The target is a DUF2283 domain-containing protein from an unclassified Chloroflexota bacterium, and the sequence used here may be just one domain of it. The binding site lies mostly on beta strands, with adjoining loops and a little of a helix. The binder is a 119-residue nanobody with three variable loops, CDR1, CDR2 and CDR3, numbered sequentially rather than by an antibody scheme.

Target sequence: MKVEYDPKHDVMNIELISNATIAESVELDDGVILDYSENKKIVSIEVMGVRKRISPQTLEAISFTVVRES

Starting nanobody: EVQLVESGGGLVQPGGSLRLSCAASGRTDSIAYTGWFRQAPGQEREFVALIIFSSDSTDYSDSAKGRFTISRDNAKNTVYLQMNSLKPEDTGVYFCAAKLSDSTLFRYWGQGTQVTVSS

This is the structural model for those sequences.
Amino acid sequence: MKVEYDPKHDVMNIELISNATIAESVELDDGVILDYSENKKIVSIEVMGVRKRISPQTLEAISFTVVRES
Amino acid sequence: EVQLVESGGGLVQPGGSLRLSCAASGRTDSIAYTGWFRQAPGQEREFVALIIFSSDSTDYSDSAKGRFTISRDNAKNTVYLQMNSLKPEDTGVYFCAAKLSDSTLFRYWGQGTQVTVSS
């Protein structure tokens, strides 16, 4: 899974499936684009207007954690 | 790498029409889709339309539906936005952007073309 942020254009891409062909893209009402494969799986999620959604501190400190029960 | 150059902007009266062009060069055979976006002064960049190259499927924002049409000419590596029934609210800089099928960076952007709708 890759997450990329372009600060010049203020867009983020979350790639869920690498090297998949995009067969369909659907824009949601709030500037989020879902990219689908031919098998109707989400390949990537594109987010516009990231600075209005996420603070600068959060953008510089993104973490990934698998939550486990203990 | 892909380079995108927009053209076709200008000054038009309300109710008028313009056709924008987005000429692509470089690795154009790797483009998965191209979209048009616009930005008015002091506003966020707004989605207008997109076209998926593999299927020619299109999607439009609510403000563009029924007035704008996105299309492409593969032989010229060019994507068009036909804008009809233009309103003052459509004023802004129009950008095209492309996402490649084999790239982790999802968009290449042009420098923009100005559209002004004023009476």
């Amino acid at each position: 899974m890759k997450v990329e942020y372009d600060p010049k254009h203020d867009v983020m891409n979350i790639e869920l499936i690498s090297n998949a062909t995009i067969a369909e893209s659907v824009e949601l009402d709030d500037g989020v684009i879902l990219d689908y494969s031919e098998n109707k799986k989400i390949v990537s999620i594109e987010v516009m207007g990231v600075r209005k959604r996420i603070s600068p501190q959060t953008l510089e400190a993104i973490s990934f954690t698998v939550v486990r029960e203990s | 790498e892909v380079q995108l150059v927009e053209s076709g902007g200008g000054l038009v009266q309300p109710g008028g029409s313009l056709r924008l062009s987005c000429a692509a060069s470089g690795r154009t055979d790797s483009i998965a889709y191209t979209g048009w976006f616009r930005q008015a002064p002091g506003q966020e960049r707004e989605f207008v339309a997109l076209i998926i190259f593999s299927s020619d499927s299109t999607d439009y924002s609510d403000s563009a539906k029924g007035r704008f049409t996105i299309s492409r000419d593969n032989a010229k590596n060019t994507v068009y936005l036909q804008m009809n029934s233009l309103k003052p609210e459509d004023t802004g800089v129009y950008f095209c952007a492309a996402k490649l099928s084999d790239s982790t960076l999802f968009r290449y952007w042009g420098q923009g073309t100005q559209v002004t709708v004023s009476s």

All structures and effects described here are predictions from a model, and none has been checked by experiment. Every mutation is in the nanobody, and each mutant is built on and compared with the baseline, the best design so far. The first baseline is the starting nanobody, which the model cannot place reliably on the target.

## Mutant 1: positions 50, 54 and 105

Leucine 50 to glycine and serine 54 to valine alter CDR2, while leucine 105 to isoleucine alters CDR3. None of the original residues has a known partner. The mutant comes out behind in the prediction and is dropped. Its placement is also uncertain, so contacts cannot explain the loss.

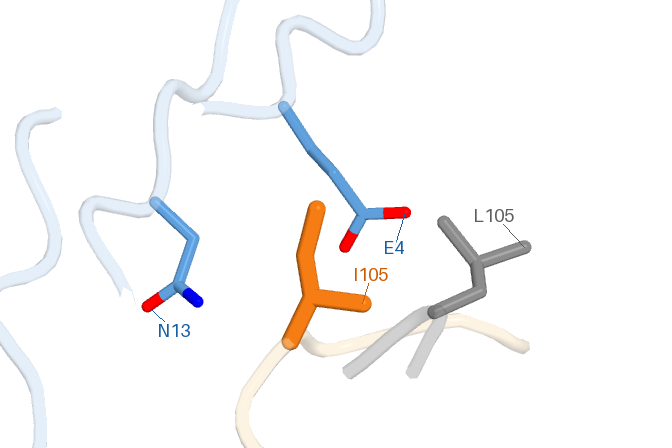
Leucine 105 to isoleucine near the target's Glu4 and Asn13, with the old binder laid onto the new pose, the old side chain gray, the new one orange and target residues blue. Only one of the repeated predictions is pictured each time, with dashes for its possible hydrogen bonds; some don't hold up in repeat predictions, and the text doesn't count them.

## Mutant 2: positions 52, 54 and 105

Isoleucine 52 to leucine and serine 54 to arginine in CDR2 accompany leucine 105 to tyrosine in CDR3, all at positions without established contacts. Predicted binding stays about level, and the baseline stands. Leu52 lies against the target's Ala23 and Glu24, Arg54 forms a salt bridge with its Glu38, and Tyr105 grazes its Glu4. A plausible charge pair is thus no guarantee of a better design.

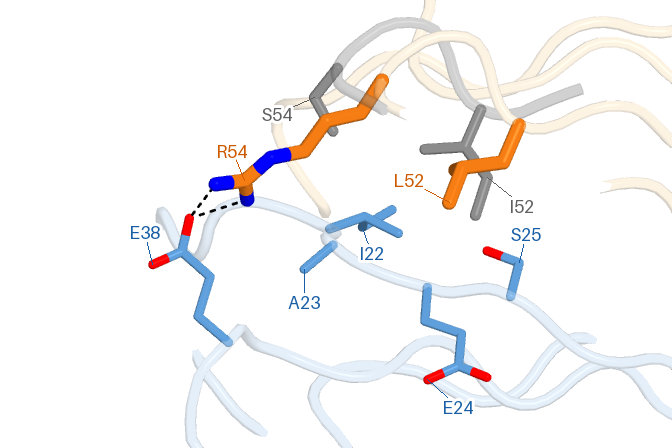
Isoleucine 52 to leucine and serine 54 to arginine, with target residues Ile22 through Ser25 and Glu38.

## Mutant 3: positions 32 and 106

Alanine 32 to isoleucine enlarges a CDR1 side chain, and phenylalanine 106 to proline removes an aromatic ring from CDR3. Neither old residue can be assigned a contact. The model sees little difference, so neither mutation is kept. Ile32 only brushes the target's Ile22 and Ser25, as Pro106 does its Val11 and Glu46, perhaps too lightly to matter.

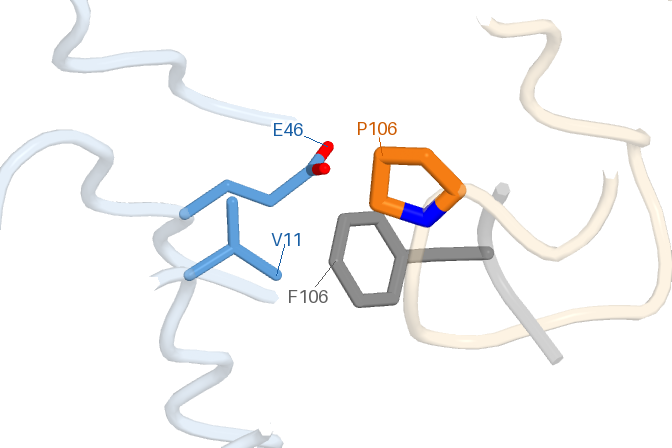
Phenylalanine 106 to proline near the target's Val11 and Glu46, with the old binder laid onto the new pose.

## Mutant 4: position 99

Lysine 99 to leucine removes a positive charge at the start of CDR3, where the lysine's partners are unknown. This is predicted to impair binding, and the lysine stays. With neither version placed reliably, the cause is unclear.

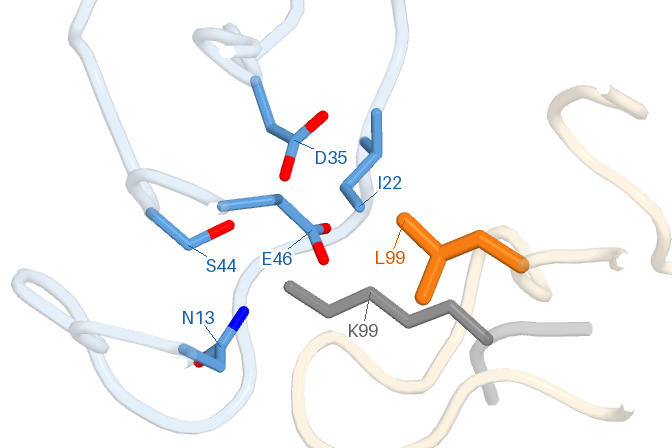
Lysine 99 to leucine, with the target's Asn13, Ile22, Asp35 and Glu46.

## Mutant 5: position 103

Serine 103 to proline restricts the CDR3 backbone at a residue with no defined contact. The modelled interaction is essentially unchanged, as the baseline remains. Pro103 rests on the target's Asn19 and Ala20, a small patch that apparently adds little.

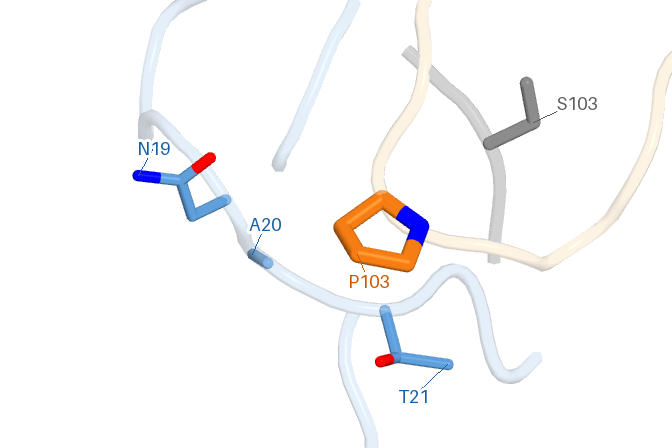
Serine 103 to proline beside the target's Asn19, Ala20 and Thr21, with the old binder laid onto the new pose.

## Mutant 6: positions 55, 105 and 107

Serine 55 to leucine in CDR2 joins leucine 105 to tyrosine and arginine 107 to asparagine in CDR3. What the old residues touch is unresolved. The mutant roughly ties with the baseline in the prediction and is set aside. Leu55 leans on the target's Glu24, Tyr105 skims its Glu4 and Asn13, and Asn107 finds no lasting partner. These contacts may be too sparse to anchor the nanobody.

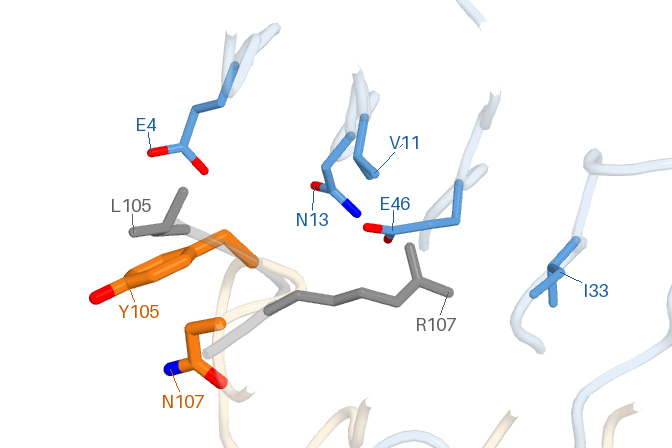
Leucine 105 to tyrosine and arginine 107 to asparagine, with the target's Glu4, Val11, Asn13 and Glu46.

## Mutant 7: positions 54, 105 and 106

Serine 54 to alanine removes a CDR2 hydroxyl, while leucine 105 to threonine and phenylalanine 106 to tyrosine add two to CDR3. The old contacts are again unknown. By the model, binding is about as likely as before. No dependable pose emerges, and nothing carries forward.

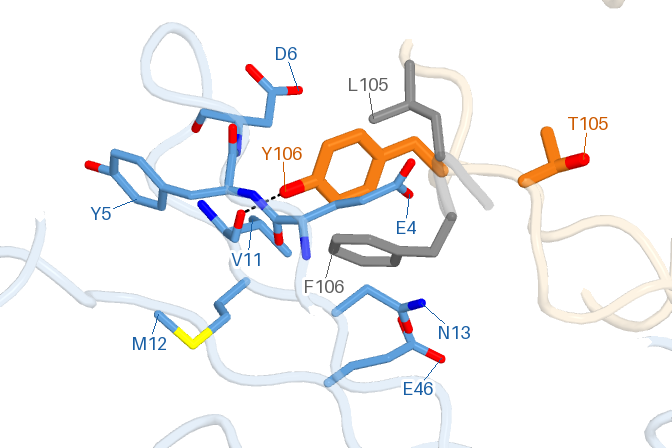
Leucine 105 to threonine and phenylalanine 106 to tyrosine, with the target's Glu4, Asp6, Val11 and Asn13.

## Mutant 8: position 54

Serine 54 to glutamate puts a negative charge into CDR2, replacing a residue with no identified partner. The prediction hardly moves, and serine is retained. The glutamate's contacts are just as uncertain.

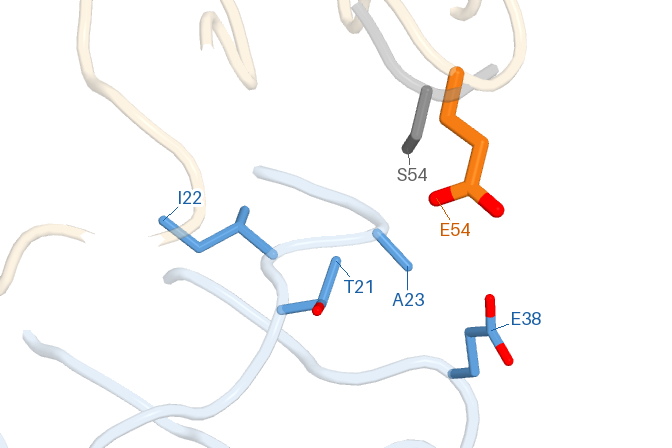
Serine 54 to glutamate, with the target's Thr21, Ile22, Ala23 and Glu38.

## Mutant 9: positions 50 and 52

Leucine 50 to methionine and isoleucine 52 to proline replace two hydrophobic CDR2 residues whose contacts are undetermined. The modelled interaction gets weaker, and both mutations are discarded. Proline lacks a backbone hydrogen-bond donor and might disturb the strand leading into the loop, but there is no trustworthy pose to check, and methionine could also be responsible.

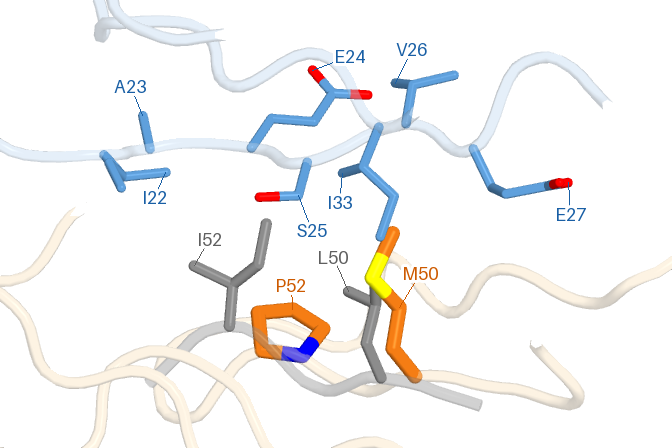
Leucine 50 to methionine and isoleucine 52 to proline, with target residues Ile22 through Glu27 and Ile33.

## Mutant 10: positions 54 and 105

Serine 54 to histidine in CDR2 is paired with leucine 105 to asparagine in CDR3, neither at a known contact. The pair has no appreciable predicted effect and is not adopted. Both new side chains can form hydrogen bonds, but the placement is too doubtful to show any.

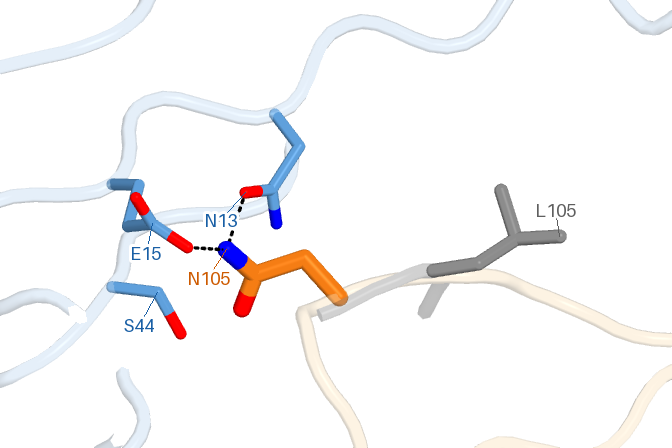
Leucine 105 to asparagine near the target's Asn13, Glu15 and Ser44, with the old binder laid onto the new pose.

## Mutant 11: position 52

Isoleucine 52 to leucine now appears alone, shifting the branch of a CDR2 side chain with no assigned partner. Predicted binding is much the same, so the baseline holds. The pose remains unsettled, which suggests that leucine alone does not secure the packing seen in mutant 2.

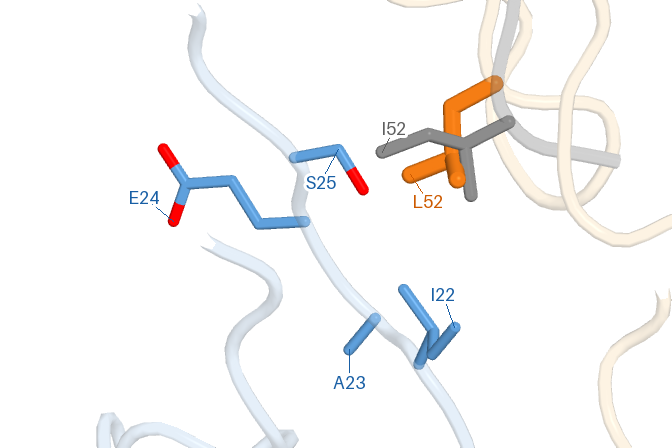
Isoleucine 52 to leucine, with target residues Ile22 through Ser25.

## Mutant 12: positions 50, 55 and 106

Leucine 50 to phenylalanine and serine 55 to asparagine in CDR2 come with phenylalanine 106 to proline in CDR3. None of the outgoing residues has a reliable contact. The mutant neither gains nor loses noticeably in the prediction and is left behind, still without a convincing pose.

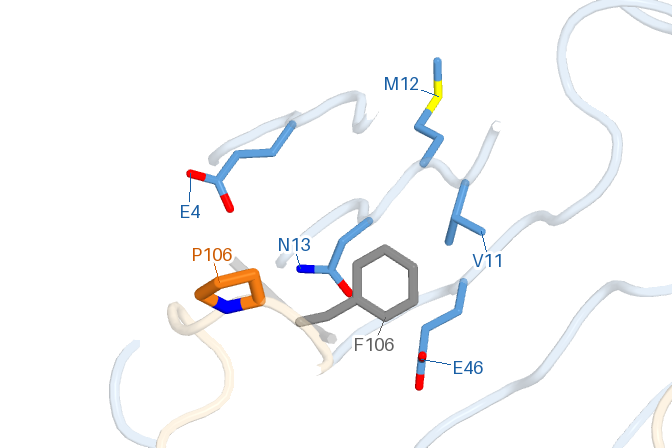
Phenylalanine 106 to proline, with the target's Glu4, Val11, Asn13 and Glu46.

## Mutant 13: position 107

Arginine 107 to tyrosine trades a CDR3 charge, with no known partner, for an aromatic ring. The model rates the two about equally, and arginine remains. Tyr107 lies against the target's Glu46, but a neutral ring offers that acid no opposite charge, which may limit the contact's value.

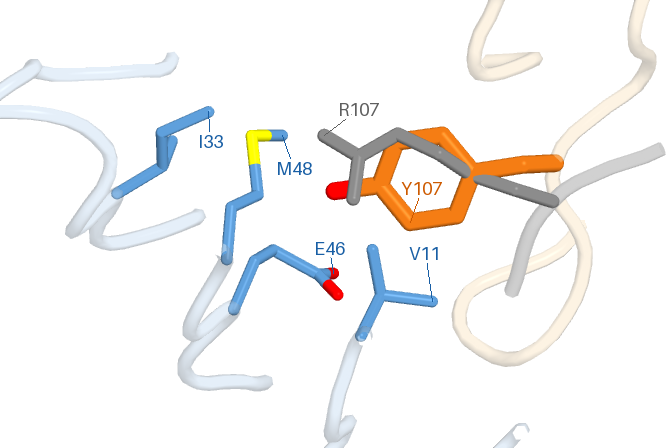
Arginine 107 to tyrosine, with the target's Val11, Ile33, Glu46 and Met48.

## Mutant 14: position 33

Tyrosine 33 to arginine makes the reverse exchange in CDR1, where the tyrosine has no established contact. The modelled interaction gets much stronger, and this mutant becomes the baseline.

Arg33 forms salt bridges with both Asp35 and Glu46 of the target. Arginine ends in a broad, positively charged group with several hydrogen-bond donors, well suited to spanning two neighboring carboxylates. That double pairing probably fixes the nanobody in place. As this is the only mutation, the gain belongs to it.

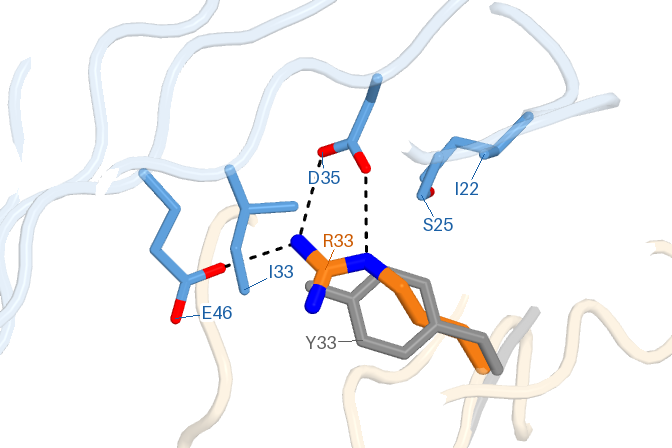
Tyrosine 33 to arginine, with the target's Ser25, Ile33, Asp35 and Glu46.

## Mutant 15: position 99

Lysine 99 to threonine shortens a CDR3 side chain that, in the new baseline, packs against the target's Ile22. By the model, the mutant is less likely to bind, and it is rejected.

Thr99 has no consistent contact, and the surroundings shift. The binder's Ser54 loses its hydrogen bond to the target's Ile22 backbone. Its Thr104 leaves the target's Glu4 and Asn13 for Ile22 and Ser44, while Arg33 gains a hydrogen bond to the target's Ser25. Threonine may be too short to reach the surface, and the rearrangement apparently fails to compensate.

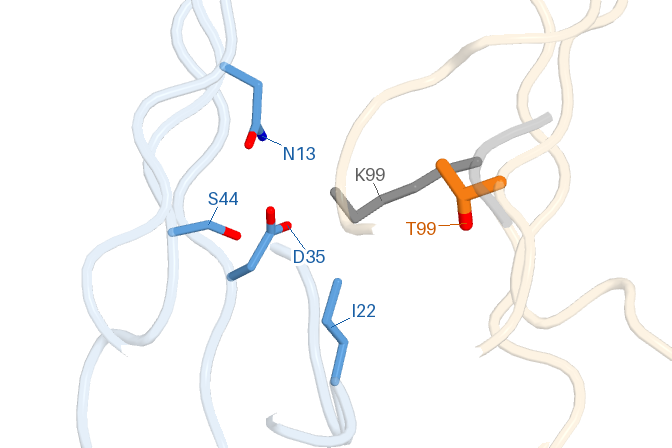
Lysine 99 to threonine, with the target's Asn13, Ile22, Asp35 and Ser44.

## Mutant 16: positions 55 and 107

Serine 55 to threonine alters a CDR2 residue that hydrogen-bonds to the backbone of the target's Ala23. Arginine 107 to threonine alters a CDR3 residue that only grazes the target's Asp6 and His9. Together they are predicted to improve binding, and both enter the baseline.

Thr55 keeps the hydrogen bond and, with its extra methyl group, also packs against Ala23. Thr107 hydrogen-bonds to the target's Asn13 and Glu46 and nestles against the latter. Elsewhere, the binder's Phe37 and Leu50 meet the target's Ile33, and Lys99 gains a hydrogen bond to its Asn13, though Thr104 loses its bonds to Glu4 and Asn13. Compact hydroxyl side chains seem to let the surfaces fit closely, but the credit cannot be divided between the two threonines.

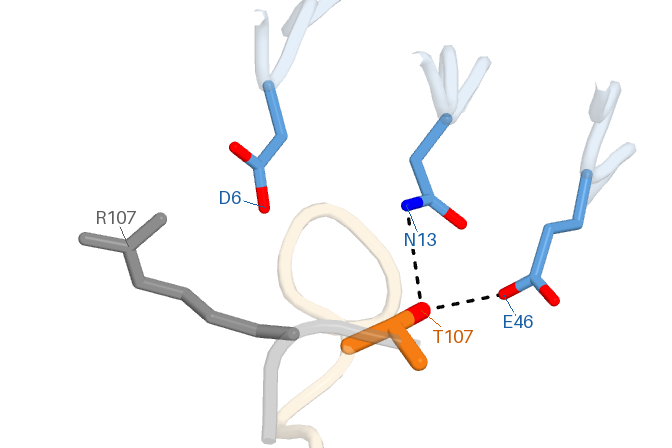
Arginine 107 to threonine, with the target's Asp6, Asn13 and Glu46.

## Mutant 17: positions 32 and 99

Alanine 32 to valine enlarges a CDR1 residue in light contact with the target's Ile22. Lysine 99 to methionine neutralizes a CDR3 residue that now hydrogen-bonds to the target's Asn13 and forms salt bridges with its Asp35 and Glu46. The mutant falls far behind in the prediction, so the baseline is kept.

Val32 has no stable contact, and Met99 gives up the polar interactions for packing on the target's Ile22. The binder's Thr104 loses its hydrogen bonds to the target's Glu15, and Phe37 parts from the target's Ile33. New contacts from Thr104 to Glu4 and from Leu105 to Asn13 apparently do not make up for this. The combined losses may explain the drop, but neither mutation can be singled out.

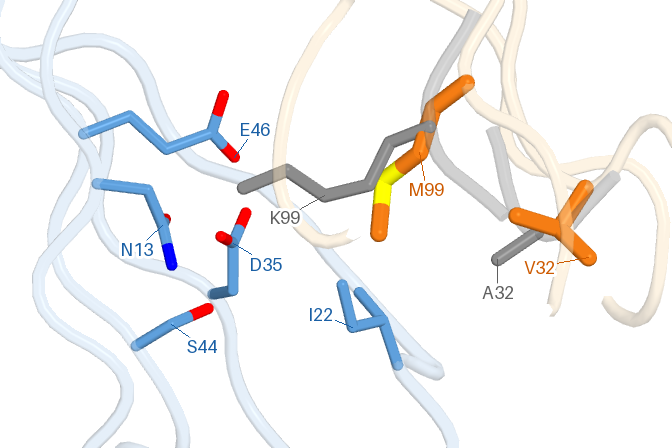
Lysine 99 to methionine and alanine 32 to valine, with the target's Asn13, Ile22, Asp35 and Glu46.

## Mutant 18: positions 52, 99 and 104

Isoleucine 52 to valine trims a CDR2 residue lying along target residues Ile22 through Ser25. Lysine 99 to leucine removes the CDR3 partner of the target's Asn13, Asp35 and Glu46. Threonine 104 to proline replaces a CDR3 residue that hydrogen-bonds to the target's Glu15 through side chain and backbone and rests on its Ile22 and Ser44. The trio comes out ahead in the prediction and becomes the baseline.

Val52 retains all four neighbors, while Leu99 only brushes Asn13, Ile22, Asp35 and Glu46. Pro104 packs against the target's Glu4, and the binder's Ser103 gains hydrogen bonds to the target's Lys2 and Glu15. Arg33 now also lies against the target's Ile33. The binder's Phe37 loses that contact, and Leu105 leaves the target's Lys2 and Val3.

Proline may hold CDR3 in a shape that lets Ser103 take over at Glu15, although no mutant tests it alone. Leucine at 99 was unfavorable in mutant 4, so either its effect depends on context or the other mutations outweigh its cost.

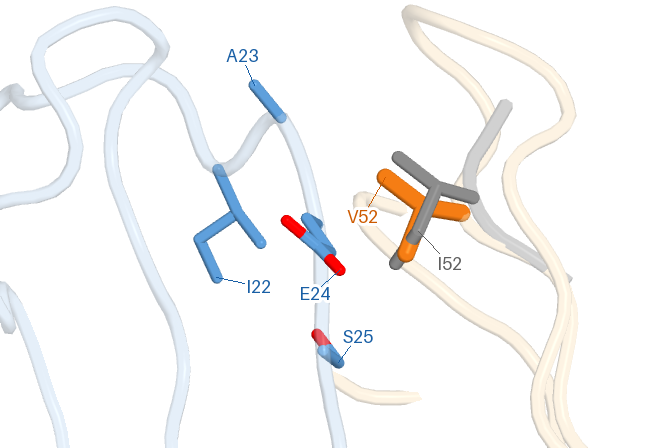
Isoleucine 52 to valine, with target residues Ile22 through Ser25.

## Mutant 19: position 54

Serine 54 to lysine replaces a CDR2 residue that hydrogen-bonds to the backbone of the target's Ile22. Predicted binding is about even, and the serine stays. Lys54 packs against the target's Thr21 instead and makes no salt bridge, so one modest contact seems to substitute for another.

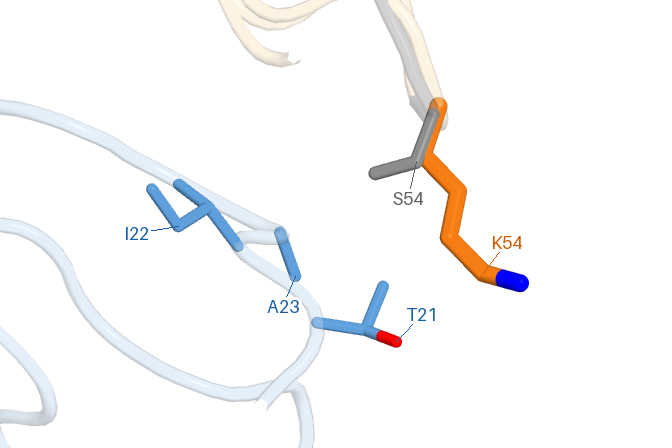
Serine 54 to lysine, with the target's Thr21, Ile22 and Ala23.

## The resulting design

The best design is mutant 18. It carries tyrosine 33 to arginine, isoleucine 52 to valine, serine 55 to threonine, lysine 99 to leucine, threonine 104 to proline and arginine 107 to threonine. It comes out far ahead of the starting nanobody in the prediction, and its interface is modelled with confidence.

Final nanobody: EVQLVESGGGLVQPGGSLRLSCAASGRTDSIARTGWFRQAPGQEREFVALIVFSTDSTDYSDSAKGRFTISRDNAKNTVYLQMNSLKPEDTGVYFCAALLSDSPLFTYWGQGTQVTVSS

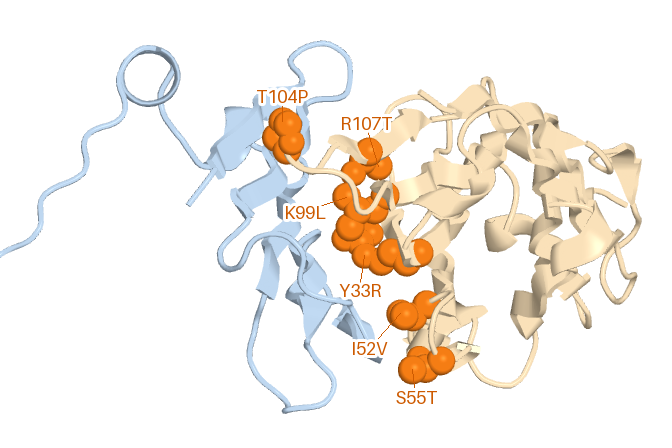
The whole final complex, with the target pale blue, the binder pale orange and the side chains that differ from the start as orange spheres.

## What this target wants from a binder

Above all, the predictions favor arginine at binder position 33, pairing with the target's Asp35 and Glu46. Positive charge is not a general remedy: lysine at 54 brings no gain, and the favored design gives up Lys99 and Arg107.

In CDR2, the predictions favor aliphatic residues at 50 and 52, covering the target's Ile33 and its stretch from Ile22 to Ser25. Small hydroxyl side chains at 54 and 55 bond to the backbone of that stretch, although 54 tolerates alternatives. In CDR3, the favored combination has Thr107 bonding to the target's Asn13 and Glu46, Ser103 bonding to its Lys2 and Glu15, and Pro104, Leu105 and Phe106 resting on its Glu4, Glu15 and Asp6, respectively.

The framework contributes too, though no mutant probes it. The binder's Phe37 and Trp109 pack on the target's Met48, with Trp109 also covering His9 and Val11. Phe47 meets the target's Glu27, and Glu44 forms a salt bridge with its Lys52. The binder's Asp62 lies near the target's Asp29, a possible repulsion left unexplored.

The predictions argue against changing Lys99 on its own to leucine or threonine, and against pairing Met99 with Val32. The lysine is replaced profitably only alongside Val52 and Pro104. They also disfavor the combinations containing glycine at 50 or proline at 52, though neither mutation is tried alone.